# A nanobody against ribosomal protein eL18

The target is eL18, a protein of the large ribosomal subunit, from a Candidatus Bathyarchaeota archaeon. Its site runs from an acidic loop across several strands to a helix and the loop beyond it.

Target sequence: MKLGKSNPILIETIKILRNTAKSRKKRVWDAIANKLEKPGDIRIVNVSKLDKYLNDGDIAVVPGKVLGGGSISKRVTVAALAFSAKAKSKIESAGGRCISLRKLIEENPDGSYVKIIG

Starting nanobody, 114 residues: QVQLQESGGGLVQAGGSLRLSCAASGSTFPISKMGWYRQAPGKQREFVAISNAGIGNYAGSVKGRFTISRDNAKNTVYLQMNSLEPEDTAVYYCNVNILNVNYWGQGTQVTVSA

All structures and binding outcomes here are computed rather than measured. Numbering is sequential along each chain and follows no antibody scheme.

At the start, the binder's CDR1 faces target D56, G57, D58 and Y113, while CDR2 lies across target I59 and T77, and framework F47 rests on target R75. Each trial mutates the reference, meaning the best design so far, and is compared with it.

## CDR1 and CDR2 around the acidic loop

Trial 1 changes S to M at position 32, A to H at 53 and Y to N at 58. Binder S32 rests on target Y113, A53 skims target I59, E107, N108, S112 and Y113, and Y58 grazes target G95. It would seem that these mutations leave predicted affinity far lower. No reliable pose emerges, so crowding by the larger side chains at 32 and 53 is only a guess.

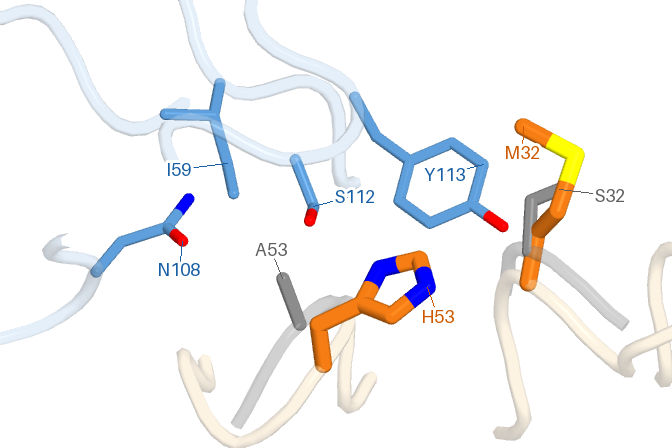
A to H at 53 and S to M at 32 near target I59, S112 and Y113, with old side chains gray, new ones orange and target residues blue. In every panel, a dashed line is a polar contact in that particular model; a bond that most other predictions lack is treated as absent in the text.

Trial 2 changes S to E at position 32 and K to R at 33. The serine lies on target Y113, while the lysine hydrogen-bonds to the target's D56 backbone, touches G57 and forms a salt bridge with D58. With both in place, the binder is predicted to fall far short of the reference. It cannot be placed with confidence. A glutamate near target D58 may be repelled, but the arginine could also be responsible.

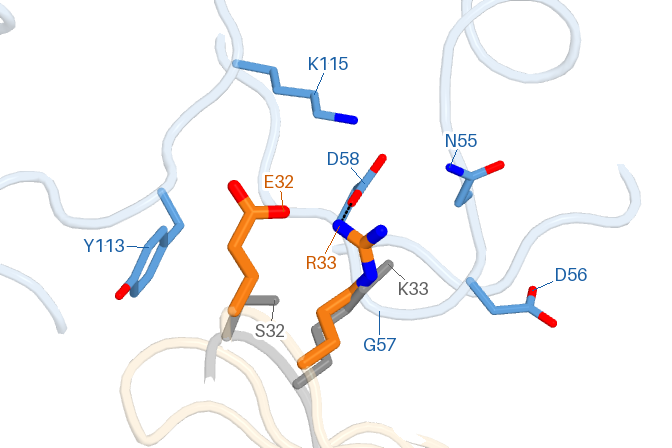
K to R at 33 and S to E at 32, with target D56, D58 and Y113.

Trial 3 changes A to N at position 53 and N to Q at 57. The alanine makes only glancing contacts, while binder N57 leans on target R75 and hydrogen-bonds to T77. The predicted call is greatly reduced binding. Both side chains grow, but without a trustworthy pose the cause stays open.

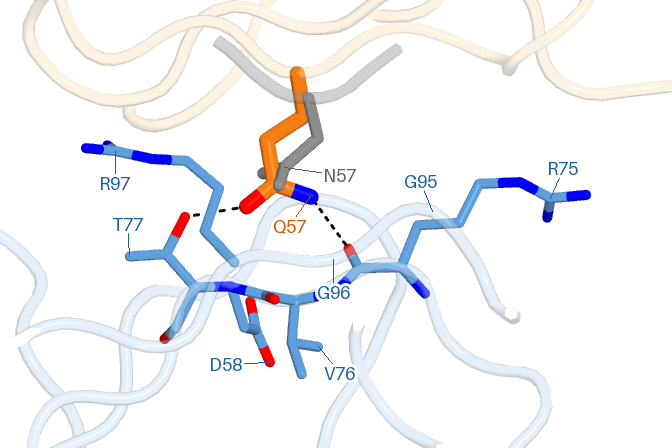
N to Q at 57, with target R75, V76 and T77.

Trial 4 changes only S to K at position 32, where the serine sits against target Y113. This would seem to leave modelled affinity about where it was. The lysine keeps that contact and adds a salt bridge to target D58, but it also approaches target K115, so attraction and repulsion may cancel. The mutation is not kept.

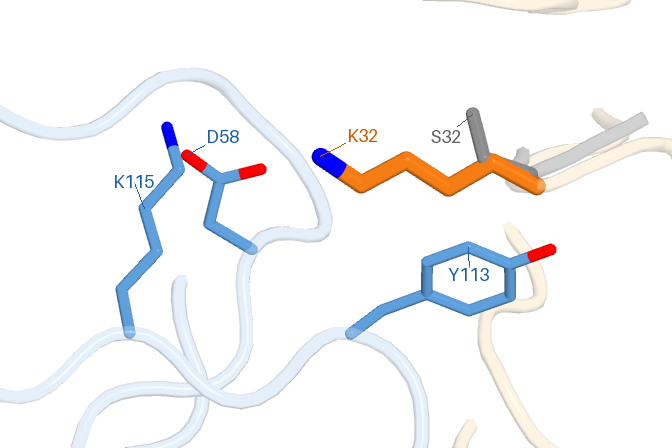
S to K at 32, with target D58, Y113 and K115.

## Position 57, the strands and the periphery

Trial 5 changes K to H at position 33, A to K at 53 and N to V at 57. Binder K33 holds the target's acidic loop, A53 lies loosely by the end of the helix, and N57 meets target R75 and T77. With these in place, the binder is expected to underperform the reference badly. No dependable pose shows which mutation matters, and the starting design remains the reference.

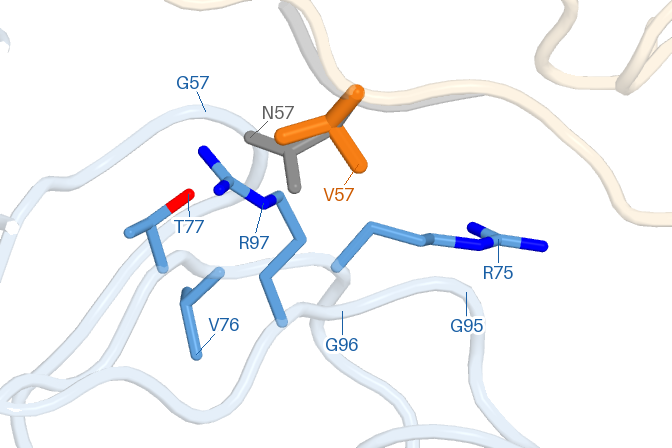
N to V at 57, laid onto the earlier design's pose, with target R75, V76 and T77.

Trial 6 changes T to I at position 28, S to K at 32 and N to L at 57. The threonine has no lasting target contact, the serine touches target Y113, and the asparagine meets target R75 and hydrogen-bonds to T77. The prediction is enhanced binding, and this becomes the reference.

Binder L57 gives up the hydrogen bond and settles against target R75, V76, G96 and R97. Binder K32 behaves as in trial 4, I28 stays off the target, and I50 loses touch with target D56. Since K32 alone changes little, the leucine is a plausible contributor, as valine and the aliphatic stems of arginines offer it a nonpolar surface. Its effect is not isolated, however.

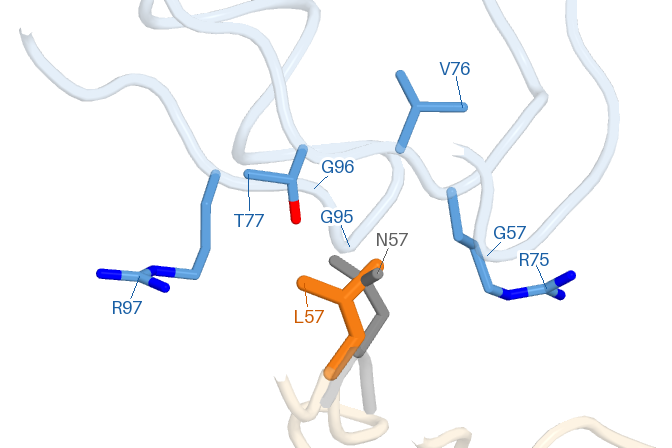
N to L at 57, with target R75, V76, G96 and R97.

Trial 7 changes F to S at position 29 and G to A at 56. The phenylalanine makes no persistent contact, and the glycine just brushes target R97. It would seem that the pair leaves predicted affinity higher, and both are carried forward. The contacts are unchanged and do not explain the gain, which might come from loop shape or flexibility.

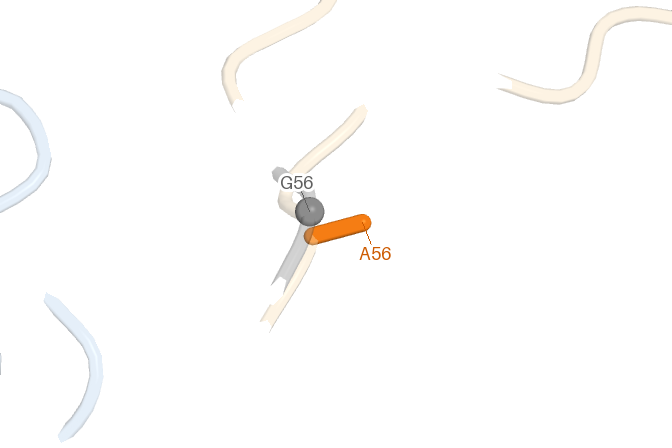
G to A at 56, with no target residue near enough to draw.

## The acidic loop and the helix

Trial 8 changes K to Y at position 32 and K to A at 33. Both lysines pair with target D58, the first also lying by target Y113 and K115, the second by target D56 and G57. With these mutations, the modelled binder falls far behind the reference.

Binder Y32 hydrogen-bonds to target D58 and rests on it and Y113, while A33 disengages. Binder Y37 and N100 gain hydrogen bonds to target D56 and N55 respectively, and binder I50 again touches D56. These neutral contacts probably cannot make up for leaving D58 without a positive partner.

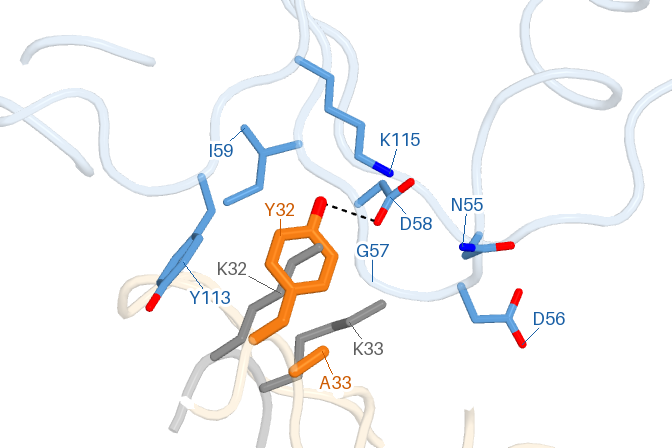
K to Y at 32 and K to A at 33, with target D56, D58 and Y113.

Trial 9 changes N to Q at position 52 and I to L at 55. The asparagine hydrogen-bonds to the target's G57 backbone and touches I59, and the isoleucine covers target I59, T77 and E107. The predicted call is reduced binding. Binder L55 keeps those partners and adds target N108, but Q52 trades its contacts for target Y113, and binder K32 loses its salt bridge. Glutamine may be too long for the backbone bond, though either mutation could contribute.

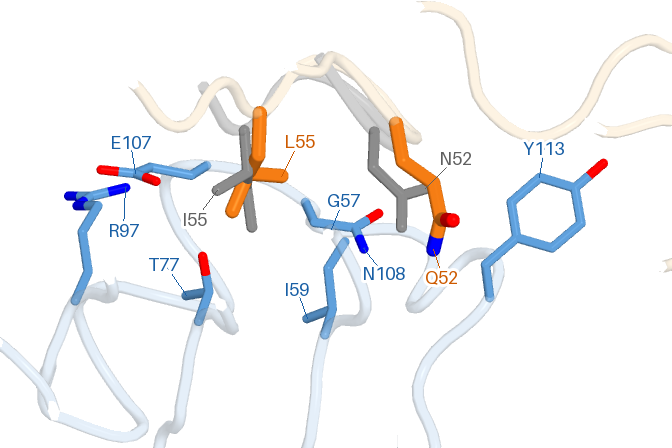
I to L at 55 and N to Q at 52, with target G57, I59, E107 and Y113.

Trial 10 changes I to M at position 55, where the isoleucine contacts target I59, T77 and E107. This would seem to leave computed affinity higher, giving a new reference. Methionine releases target T77, keeps I59 and E107, and reaches L104 and N108. Its long, unbranched side chain probably fits better between strand and helix.

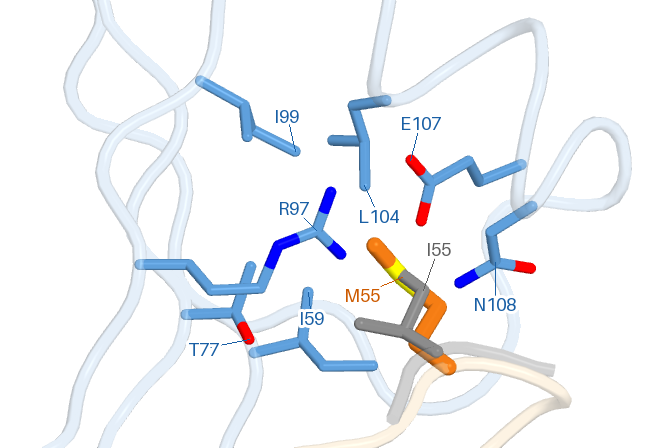
I to M at 55, with target I59, L104, E107 and N108.

Trial 11 changes P to M at position 30 and N to G at 52. The proline grazes target Y113, and the asparagine holds the target's G57 backbone beside I59. With both in place, the binder is predicted to underperform the reference by a wide margin. No convincing pose results. Glycine cannot supply a side-chain hydrogen bond, and either mutation might loosen its loop.

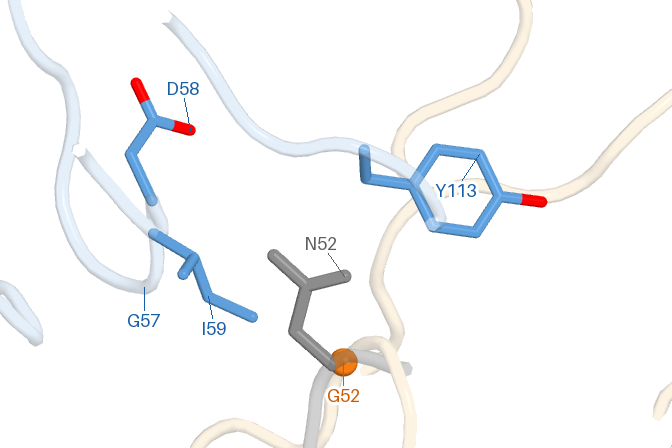
N to G at 52, with target G57, D58 and I59.

Trial 12 changes I to D at position 28, M to I at 55 and N to D at 102. Of the old residues, only the methionine steadily touches the target, at I59, L104, E107 and N108. The prediction is weaker binding. Binder I55 returns to target I59, T77 and E107, and binder A53 loses a contact with target S112 that it has in the reference. Undoing trial 10 could account for this, although the aspartates, which stay off the target, may also matter.

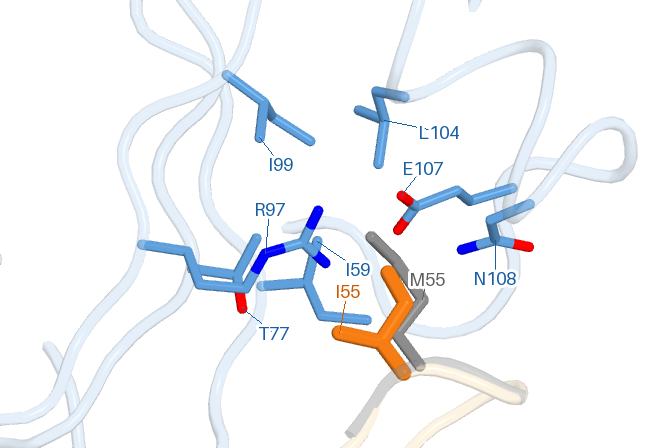
M to I at 55, with target I59, T77, L104 and E107.

## The loops carrying target D58 and Y113

Trial 13 changes P to W at position 30 and K to H at 33. The proline lightly touches target Y113, and the lysine engages target D56, G57 and D58. It would seem that these leave predicted affinity much lower. Binder W30 still only skims Y113, and H33 merely brushes D56 and G57, though the binder's I31 backbone gains a hydrogen bond to Y113. A mostly neutral ring may suit the acidic loop poorly, or losing the proline may reshape CDR1.

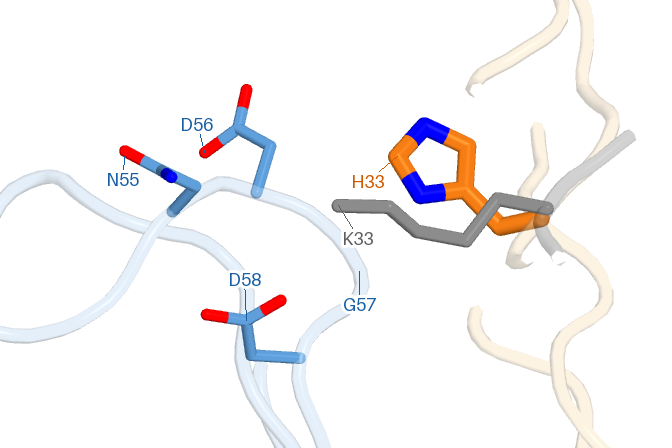
K to H at 33, with target D56, G57 and D58.

Trial 14 changes K to N at position 33 and A to M at 53. The lysine grips the acidic loop, and the alanine sits against target S112. With this pair, the binder is expected to trail the reference badly. Binder N33 keeps the contacts with target D56 and G57 but lacks the salt bridge, and M53 lies on target Y113 instead of S112. Binder Y37, I50 and N52 add contacts with the acidic loop. Lost charge, extra bulk at 53 or both may be responsible.

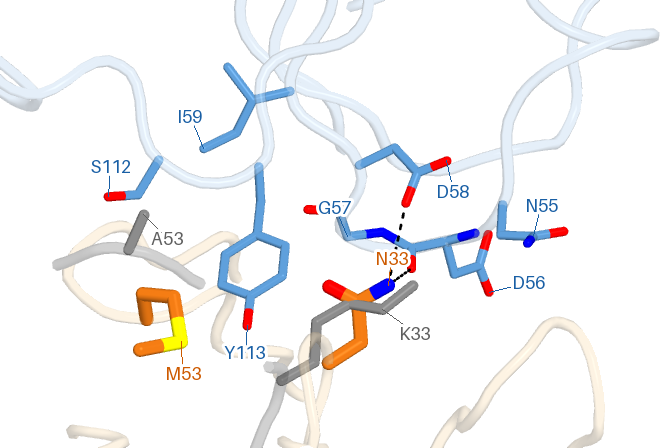
K to N at 33 and A to M at 53, with target D56, D58, S112 and Y113.

Trial 15 changes K to V at position 32, I to L at 50 and A to R at 53. The lysine contacts target D58 and Y113, the isoleucine target G57, and the alanine target S112. The predicted call is sharply reduced binding. Binder V32 retains only Y113, L50 keeps G57, and R53 moves onto Y113. As in trial 14, a lost salt bridge accompanies a larger residue at 53, and either could be costly.

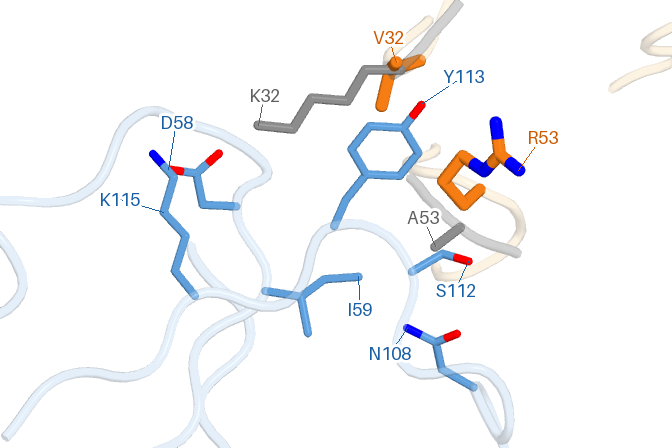
A to R at 53 and K to V at 32, with target D58, S112 and Y113.

## Position 33 and the edge of CDR2

Trial 16 changes K to A at position 33 and Y to L at 58. The lysine contacts target D56, G57 and D58, and the tyrosine grazes target G95. These would seem to leave modelled affinity about where it was, and the reference stands.

Binder A33 disengages, L58 still grazes G95, and Y37 gains a hydrogen bond to target D56. So K33 appears dispensable here. Unlike in trial 8, binder K32 remains to pair with target D58, which may explain the difference, although M55 and L58 also distinguish the two designs.

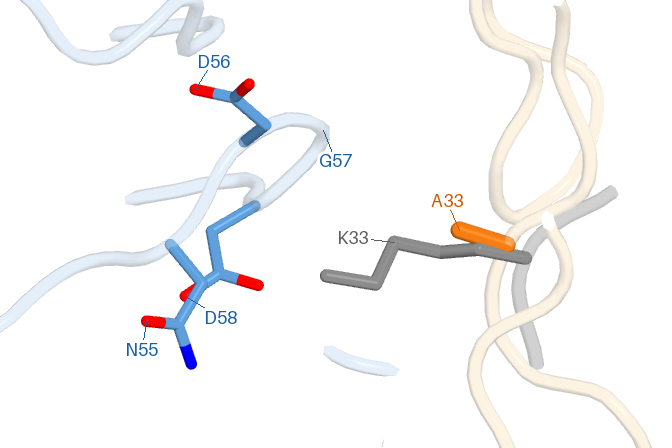
K to A at 33, with target D56, G57 and D58.

Trial 17 changes A to I at position 56 and Y to F at 58, where the old residues just reach target R97 and G95 respectively. With both in place, the binder is predicted to underperform the reference. The same faint contacts persist and offer no explanation.

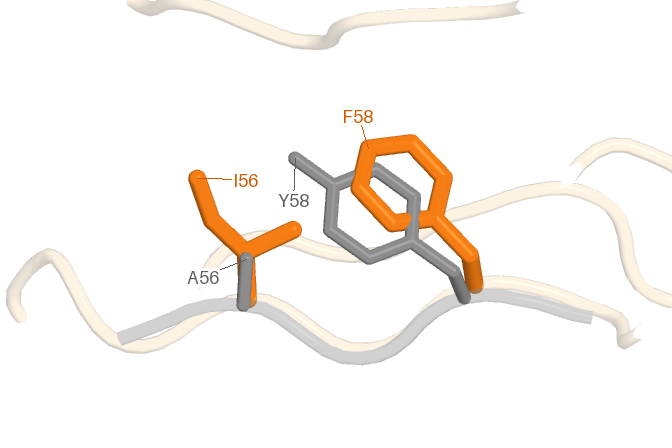
A to I at 56 and Y to F at 58, with no target residue near enough to draw.

## The whole interface

The best design comes from trial 10 and is predicted to bind far better than the start, with a confidently modelled interface. It carries T to I at 28, F to S at 29, S to K at 32, I to M at 55, G to A at 56 and N to L at 57.

Final sequence: QVQLQESGGGLVQAGGSLRLSCAASGSISPIKKMGWYRQAPGKQREFVAISNAGMALYAGSVKGRFTISRDNAKNTVYLQMNSLEPEDTAVYYCNVNILNVNYWGQGTQVTVSA

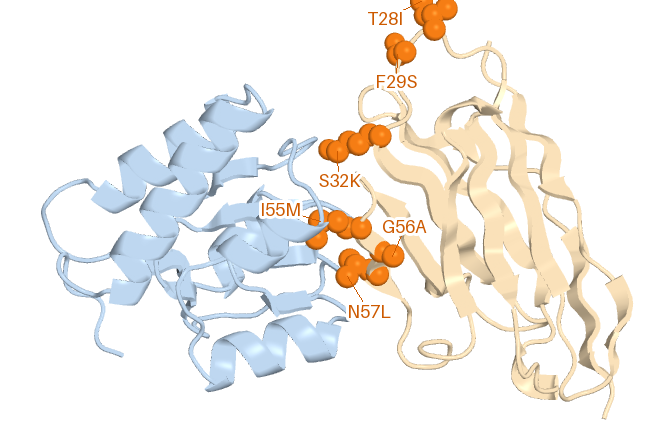
The final complex, with the target pale blue, the binder pale orange and side chains that differ from the start as orange spheres.

The predictions favor a positive charge facing target D58. Binder lysines at 32 and 33 supply it, although having both is not clearly better than having one. Nearby, they favor keeping asparagine at binder position 52, bonded to the target's G57 backbone, with binder I50 on that same glycine and F47 on target R75.

Beside this polar core, they favor nonpolar side chains. The clearest case is methionine at binder position 55, reaching from target I59 to the helix. Leucine at 57, against target R75, V76, G96 and R97, is supported only in combination, as are binder I28, S29 and A56.

The predictions argue against enlarging binder A53, replacing P30 or N52, putting an acid at 32, or removing both lysines. Each of those was tried only within a set of mutations, so they are cautions rather than rules.